The target was a DUF1876 domain-containing protein from Actinomycetes.

Target sequence: MEHETRWTVDIDIHEYDDRTRAEARLSTGAGTERTGTGTARKHPHDANVPAIGDELAVARAMADLSHQLIEATAADIEAVTRRPAHLTE

Starting nanobody, numbered sequentially along the chain: DVQLVESGGGLVQPGGSLRLSCAASGFTFSLYNMGWFRQAPGKEREFIGAINWLDGNTYYAISERGRFTISRDNSKNTLYLQMNSLRPEDTAVYYCAASEIYGKGYYRESDYDYWGQGTLVTVSS

Structure prediction before any mutation:
């Protein structure tokens, strides 16, 4: 039997008159949570197309979350490679 | 935390060239419109130009047309300003900025959400 782990990302979108803010909340089920955030601003004179603001804010939030995972991975690898100078095999 | 750090400023002779860099961190650089501003002593901060995140098109303040070139390297999270044919009037602190605006028309100071601390360019005659 293979081992499976499930993570979830919940995305909350808040639409205001001049901007959209998104939060992408990662839950790993083991108590680890990370939140990526993103904002998309509409210039006052631009046409209001809510889908564009939503899409860009969510894209920015998800990219932020992805970057945080990459940073965490790099830190974890560094911690492991820094320790194994004296392997007790 | 969003950080924008300009570098490459210094003293240059009239007619010379200088390339400024802006190192970005704390956000996904490739998804933001980026711009350059400058502030001469005793003057308001003025728009130089910007580069669009989606299509990479640049646009410039009319007064800077033809002398300055904006570019970006998303793989290095870096924005550039190439300045040629420098004049004493170009002496100023140069600022890099990032905008959350997704439409057109990010030429005003209020259109930008994140700012660097600036790098001084001095053009002495």
């Amino acid at each position: 039997m293979e081992h499976e782990t499930r993570w979830t990302v919940d995305i909350d979108i808040h639409e205001y008159d001049d901007r959209t803010r998104a939060e992408a909340r990662l839950s790993t089920g083991a108590g680890t949570e990370r939140t990526g955030t993103g904002t998309a601003r509409k210039h006052p004179h631009d046409a209001n197309v809510p889908a564009i603001g939503d899409e860009l804010a969510v894209a920015r939030a998800m990219a932020d979350l992805s970057h945080q995972l990459i940073e965490a991975t790099a830190a974890d690898i560094e911690a492991v490679t820094r320790r194994p100078a004296h392997l007790t095999e | 935390d969003v950080q924008l750090v300009e570098s490459g400023g210094g003293l240059v002779q009239p007619g010379g060239s200088l390339r400024l860099s802006c190192a970005a961190s704390g956000f996904t650089f490739s998804l933001y419109n980026m711009g350059w501003f400058r502030q001469a002593p005793g003057k308001e901060r003025e728009f130089i130009g910007a580069i669009n995140w989606l299509d990479g098109n640049t646009y410039y303040a009319i007064s800077e047309r033809g002398r300055f070139t904006i570019s970006r390297d998303n793989s290095k999270n870096t924005l550039y300003l190439q300045m040629n044919s420098l004049r004493p009037e170009d002496t100023a602190v140069y600022y890099c900025a990032a905008s959350e605006i997704y439409g057109k028309g990010y030429y005003r100071e209020s259109d930008y959400d994140y700012w660097g601390q600036g790098t001084l360019v001095t053009v002495s005659s």

All structures and effects on binding were computed, not measured.

## Design 1: S99T and Y102P

S99T and Y102P, in the binder's CDR3, were assessed against the starting nanobody, the first reference. Predicted verdict: a large loss. S99 had only grazed target R60, whereas Y102 had packed against target A40, R41, K42, I52, G53 and L56 and paired its backbone with that of target R41. No reliable complex emerged. Proline lacks both an aromatic ring and an amide hydrogen, making Y102P the likelier cause.

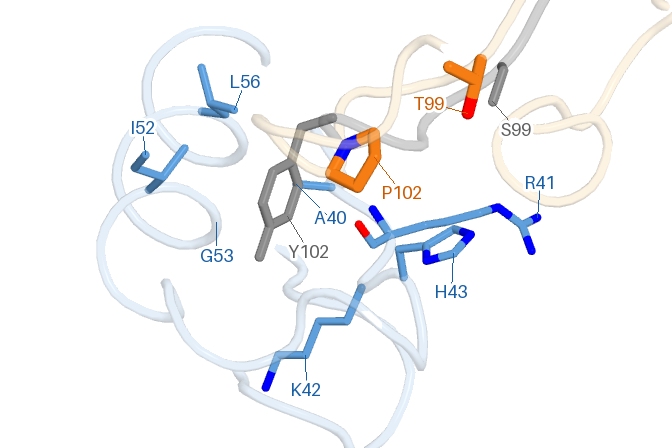
Y102P and S99T near target R41, I52 and L56, with old side chains gray, new ones orange and target residues blue. Throughout, dashed lines are the polar contacts of just the one model drawn; only those that persist from model to model count as bonds in the text.

## Design 2: R108S and D113R

According to the structural model, R108S with D113R greatly decreased binding. In CDR3, R108 had made no lasting contact, but D113 had formed a salt bridge with target R41. The variant could not be placed confidently, plausibly because one arginine now repelled another.

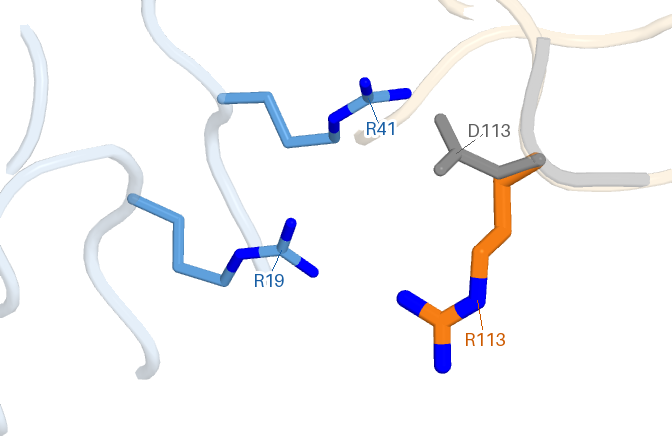
D113R overlaid on the reference pose, with target R19 and R41.

## Design 3: Y102P and K104F

When Y102P and K104F were introduced into the reference, predicted binding declined. K104, also in CDR3, had merely brushed target H43 and D46. The new pose was uncertain, but suspicion fell on the proline shared with design 1.

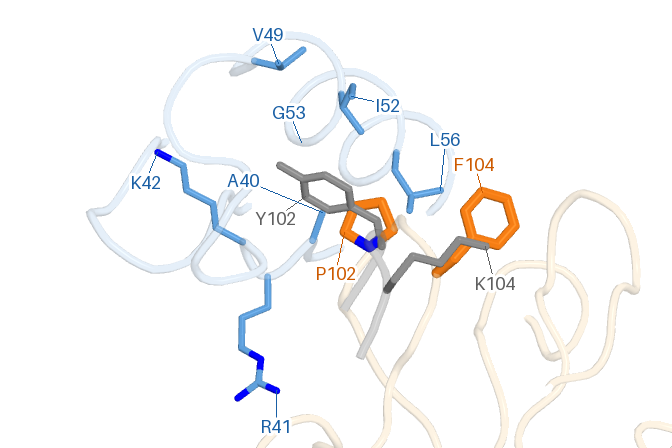
Y102P and K104F near target R41, I52 and L56.

## Design 4: I101Y

When I101Y was modeled, the complex was about as stable as before, so the reference stayed. Tyrosine kept this CDR3 position's packing on target R41 and H43, reached target K42 and hydrogen-bonded to target R41. Binder Y106 also bonded to target D46. However, neighboring Y102 lost its backbone pairing and some packing, perhaps canceling these gains.

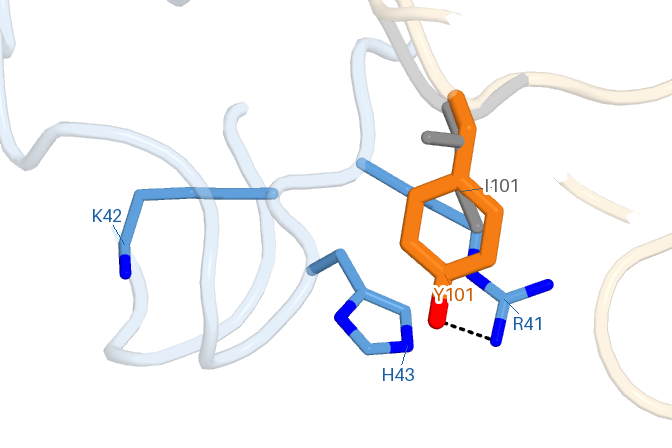
I101Y beside target R41, K42 and H43.

## Design 5: K104F

The predicted effect of K104F alone was stronger binding, and this design became the reference. Phenylalanine made no persistent target contact, so its benefit was presumably indirect. Binder Y106 gained packing and a hydrogen bond with target D46, while Y102 lost contact with target G53 and D111 its bond to target R41. The result further implicated proline in design 3.

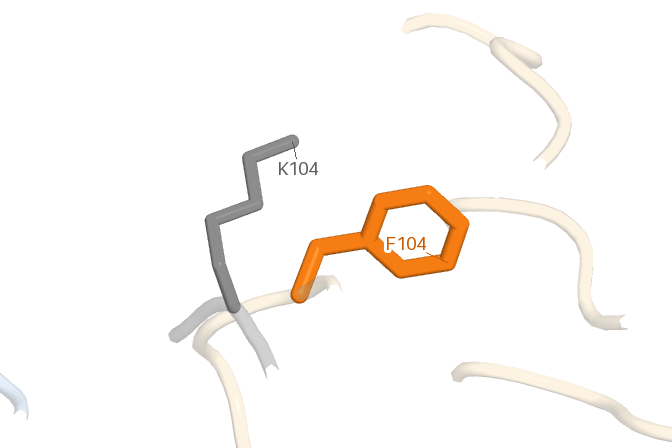
K104F, with no target residue close enough to draw.

## Design 6: Y102I and G103Y

Y102I and G103Y were assessed together. Predicted verdict: a gain, and both were carried forward. Isoleucine preserved the backbone pairing and the packing on target R41 and L56, exchanging target K42 and I52 for A40. Where glycine had grazed target D46, Y103 packed against target D46 and I52.

Binder G105 and D111 gained backbone hydrogen bonds to target H43 and R41, respectively, while Y106 lost its contacts with target H43 and D46. Two side chains apparently shared the nonpolar patch once covered by Y102, though neither mutation was tested alone.

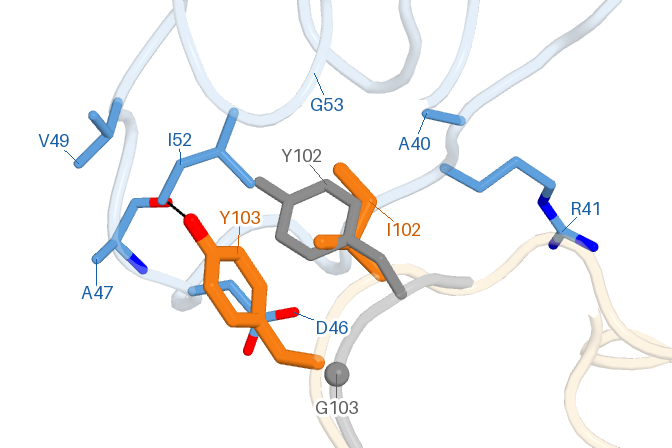
Y102I and G103Y near target A40, R41, D46 and I52.

## Design 7: Y32D and Y103H

According to the model, Y32D with Y103H sharply decreased binding. Y32, in CDR1, had rested on target R60, and Y103 on target D46 and I52. Shrinking both tyrosines may have removed useful packing, but there was no dependable pose to confirm this.

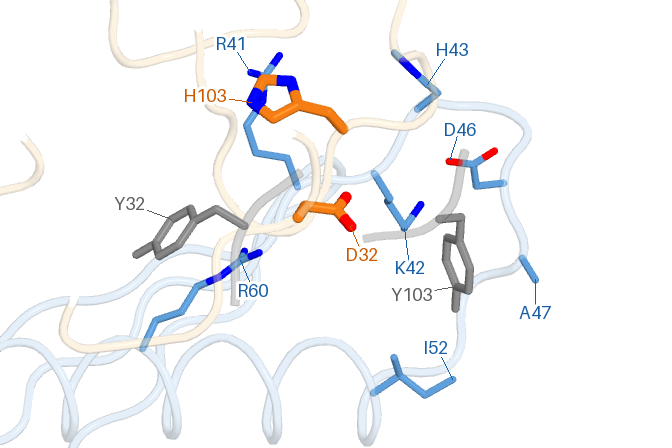
Y103H and Y32D overlaid on the reference pose, near target D46, I52 and R60.

## Design 8: F27M and Y32R

When F27M and Y32R entered the reference's CDR1, predicted binding declined. Neither residue at position 27 held a target contact. R32 still packed on target R60 but brought like charges together, which probably outweighed a new salt bridge from binder E100 to that arginine. G105 also lost its bond to target H43.

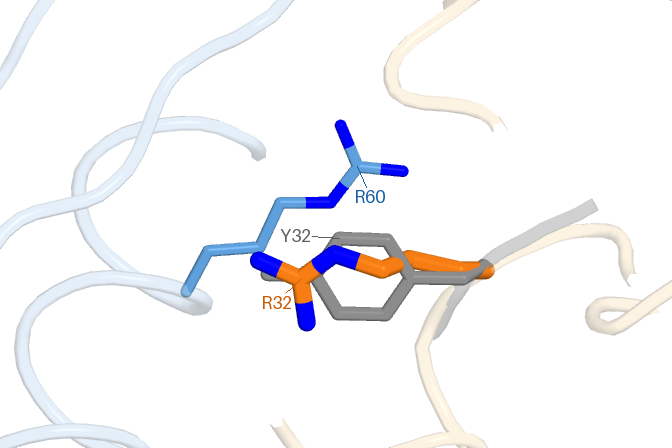
Y32R beside target R60.

## Design 9: D111T and D113F

When D111T and D113F were modeled in CDR3, the complex was strongly destabilized. T111 lost the backbone hydrogen bond to target R41, and F113 packed on that arginine without a salt bridge. Although E100 gained such a bridge, Y103 lost its packing and G105 its hydrogen bond, suggesting a disturbance across the loop.

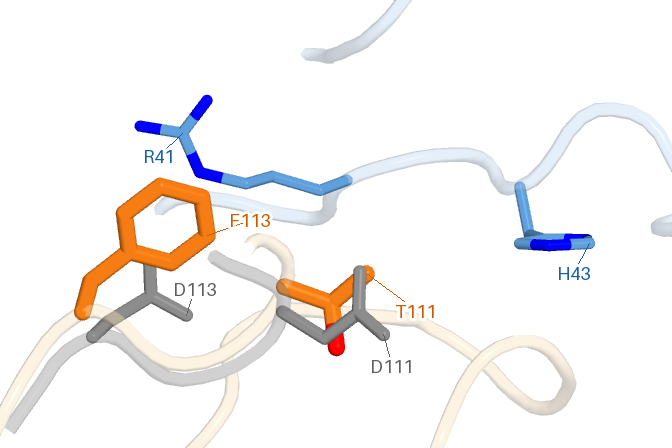
D113F and D111T near target R41 and H43.

## Design 10: F104R and D111F

The expected effect of F104R with D111F was much weaker binding. F104 had skimmed target H43, whereas R104 formed a salt bridge with target D46. F111 kept the backbone bond to target R41 and packed on target H43, which binder I101 and G105 no longer engaged as before. The new contacts may have displaced more useful ones.

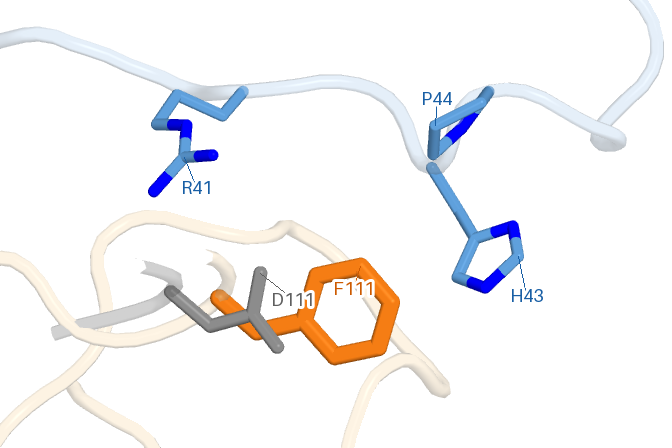
D111F near target R41, H43 and P44.

## Design 11: Y103M and D111N

Y103M and D111N were evaluated together. Predicted verdict: a large loss. Methionine only brushed target D46 and A47, giving up the ring's packing on target D46 and I52. N111 retained the backbone bond to target R41, but G105 again lost its bond to target H43. The missing ring, the missing charge or both could have been responsible.

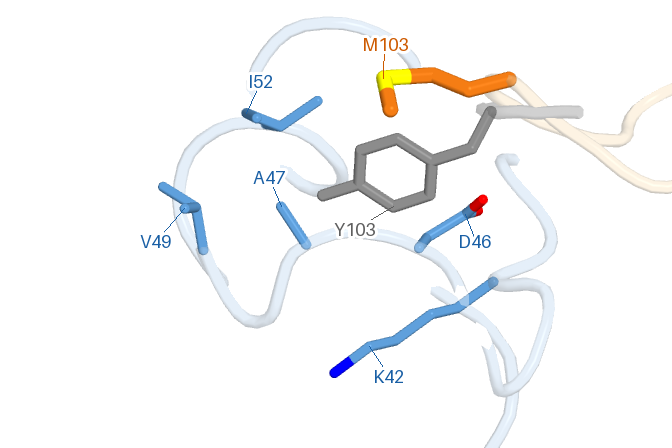
Y103M near target D46, A47 and I52.

## Design 12: D113P

According to the structural model, D113P left binding essentially unaffected, and it was not kept. Proline gave up the packing and salt bridge with target R41, but binder D111 switched from a backbone bond to a salt bridge with that residue. One aspartate apparently covered for the other.

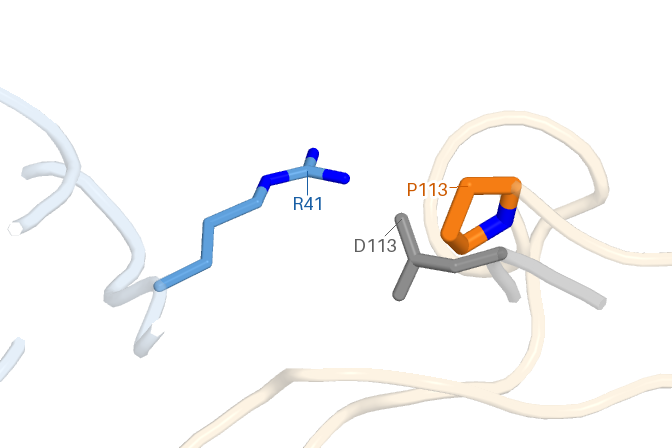
D113P with target R41.

## Design 13: G26S and F27N

When G26S and F27N were introduced into CDR1, predicted binding improved, giving a new reference. G26 had lightly touched target D64 and H67, whereas serine packed against the histidine. N27 also grazed target H67, where F27 had made no stable contact. A closer fit to this helical surface may explain the pair's benefit.

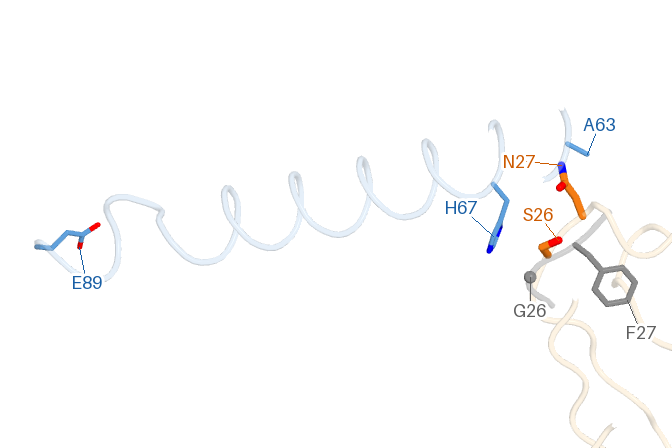
G26S and F27N near target A63, H67 and E89.

## Design 14: Y32Q and Y103F

When Y32Q and Y103F were modeled, the complex was severely destabilized. The mutations removed the ring that had lain on target R60 and the hydroxyl from the ring against target D46 and I52. No trustworthy pose was obtained, and the two effects could not be separated.

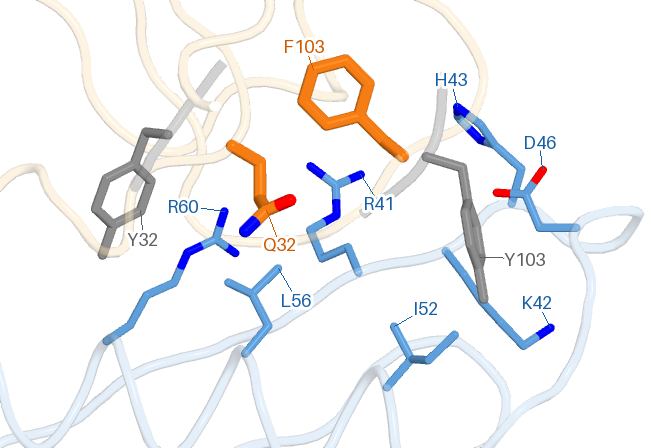
Y103F and Y32Q overlaid on the reference pose, near target D46, I52 and R60.

## Design 15: L31I and I102P

The predicted effect of L31I with I102P was far weaker binding. In CDR1, I31 retained leucine's packing and backbone bond with target R60 and added contact with target A59. P102 packed on target I52 and L56 but lost target A40 and R41, including the backbone pairing. That lost pairing offered an explanation consistent with the earlier prolines here.

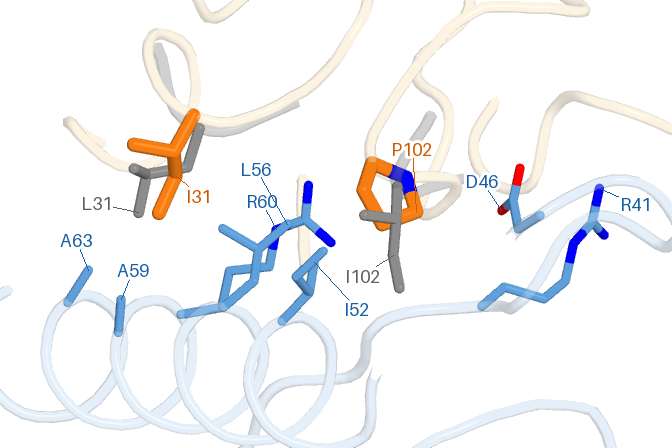
I102P and L31I near target R41, I52, L56, A59 and R60.

## Design 16: S26G and Y32I

S26G and Y32I were assessed together. Predicted verdict: a large loss. They removed the serine packed on target H67 and the ring on target R60, and the pose became uncertain. Isoleucine may be a poor substitute for a flat ring against arginine, although the reversion to glycine could also have contributed.

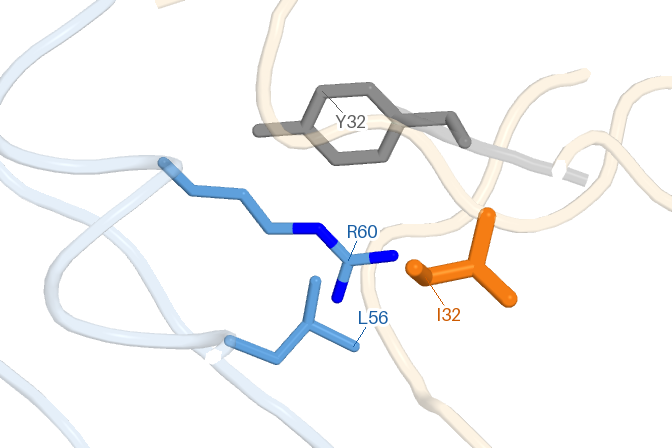
Y32I overlaid on the reference pose, near target L56 and R60.

## What the predictions favored

Design 13 was the best overall. It carried G26S, F27N, Y102I, G103Y and K104F, with a confidently modeled interface and far better predicted binding than the start.

Final sequence: DVQLVESGGGLVQPGGSLRLSCAASSNTFSLYNMGWFRQAPGKEREFIGAINWLDGNTYYAISERGRFTISRDNSKNTLYLQMNSLRPEDTAVYYCAASEIIYFGYYRESDYDYWGQGTLVTVSS

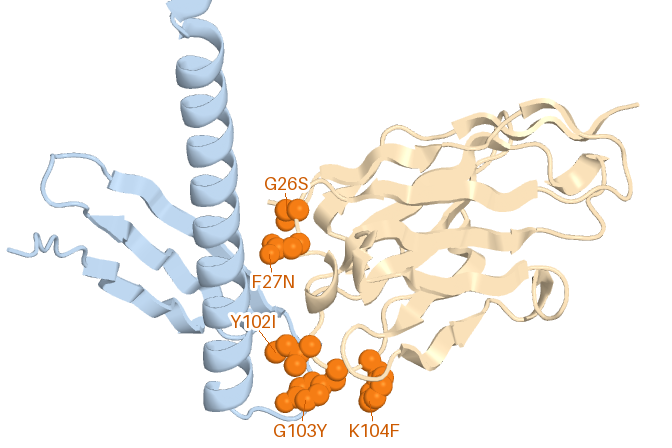
The final complex, with the target pale blue, the binder pale orange and side chains differing from the start as orange spheres.

The predictions favored a CDR3 built around target R41, with backbone pairing from positions 100 and 102 and aspartate nearby at 111 and, less strictly, 113. They preferred isoleucine at 102 together with tyrosine at 103 over target L56 and I52, and phenylalanine rather than lysine at 104. Along the target's helical surface, the best design placed W53 on target L56, L31 and Y32 on target R60, T28 on target A63, and small polar S26 and N27 by target H67.

The changes to avoid were proline at 102, positive charge at 32 or 113 facing the target's arginines, and replacement of Y32, Y103 or D111. Each of these cautions was inferred from paired mutations, so none was established alone.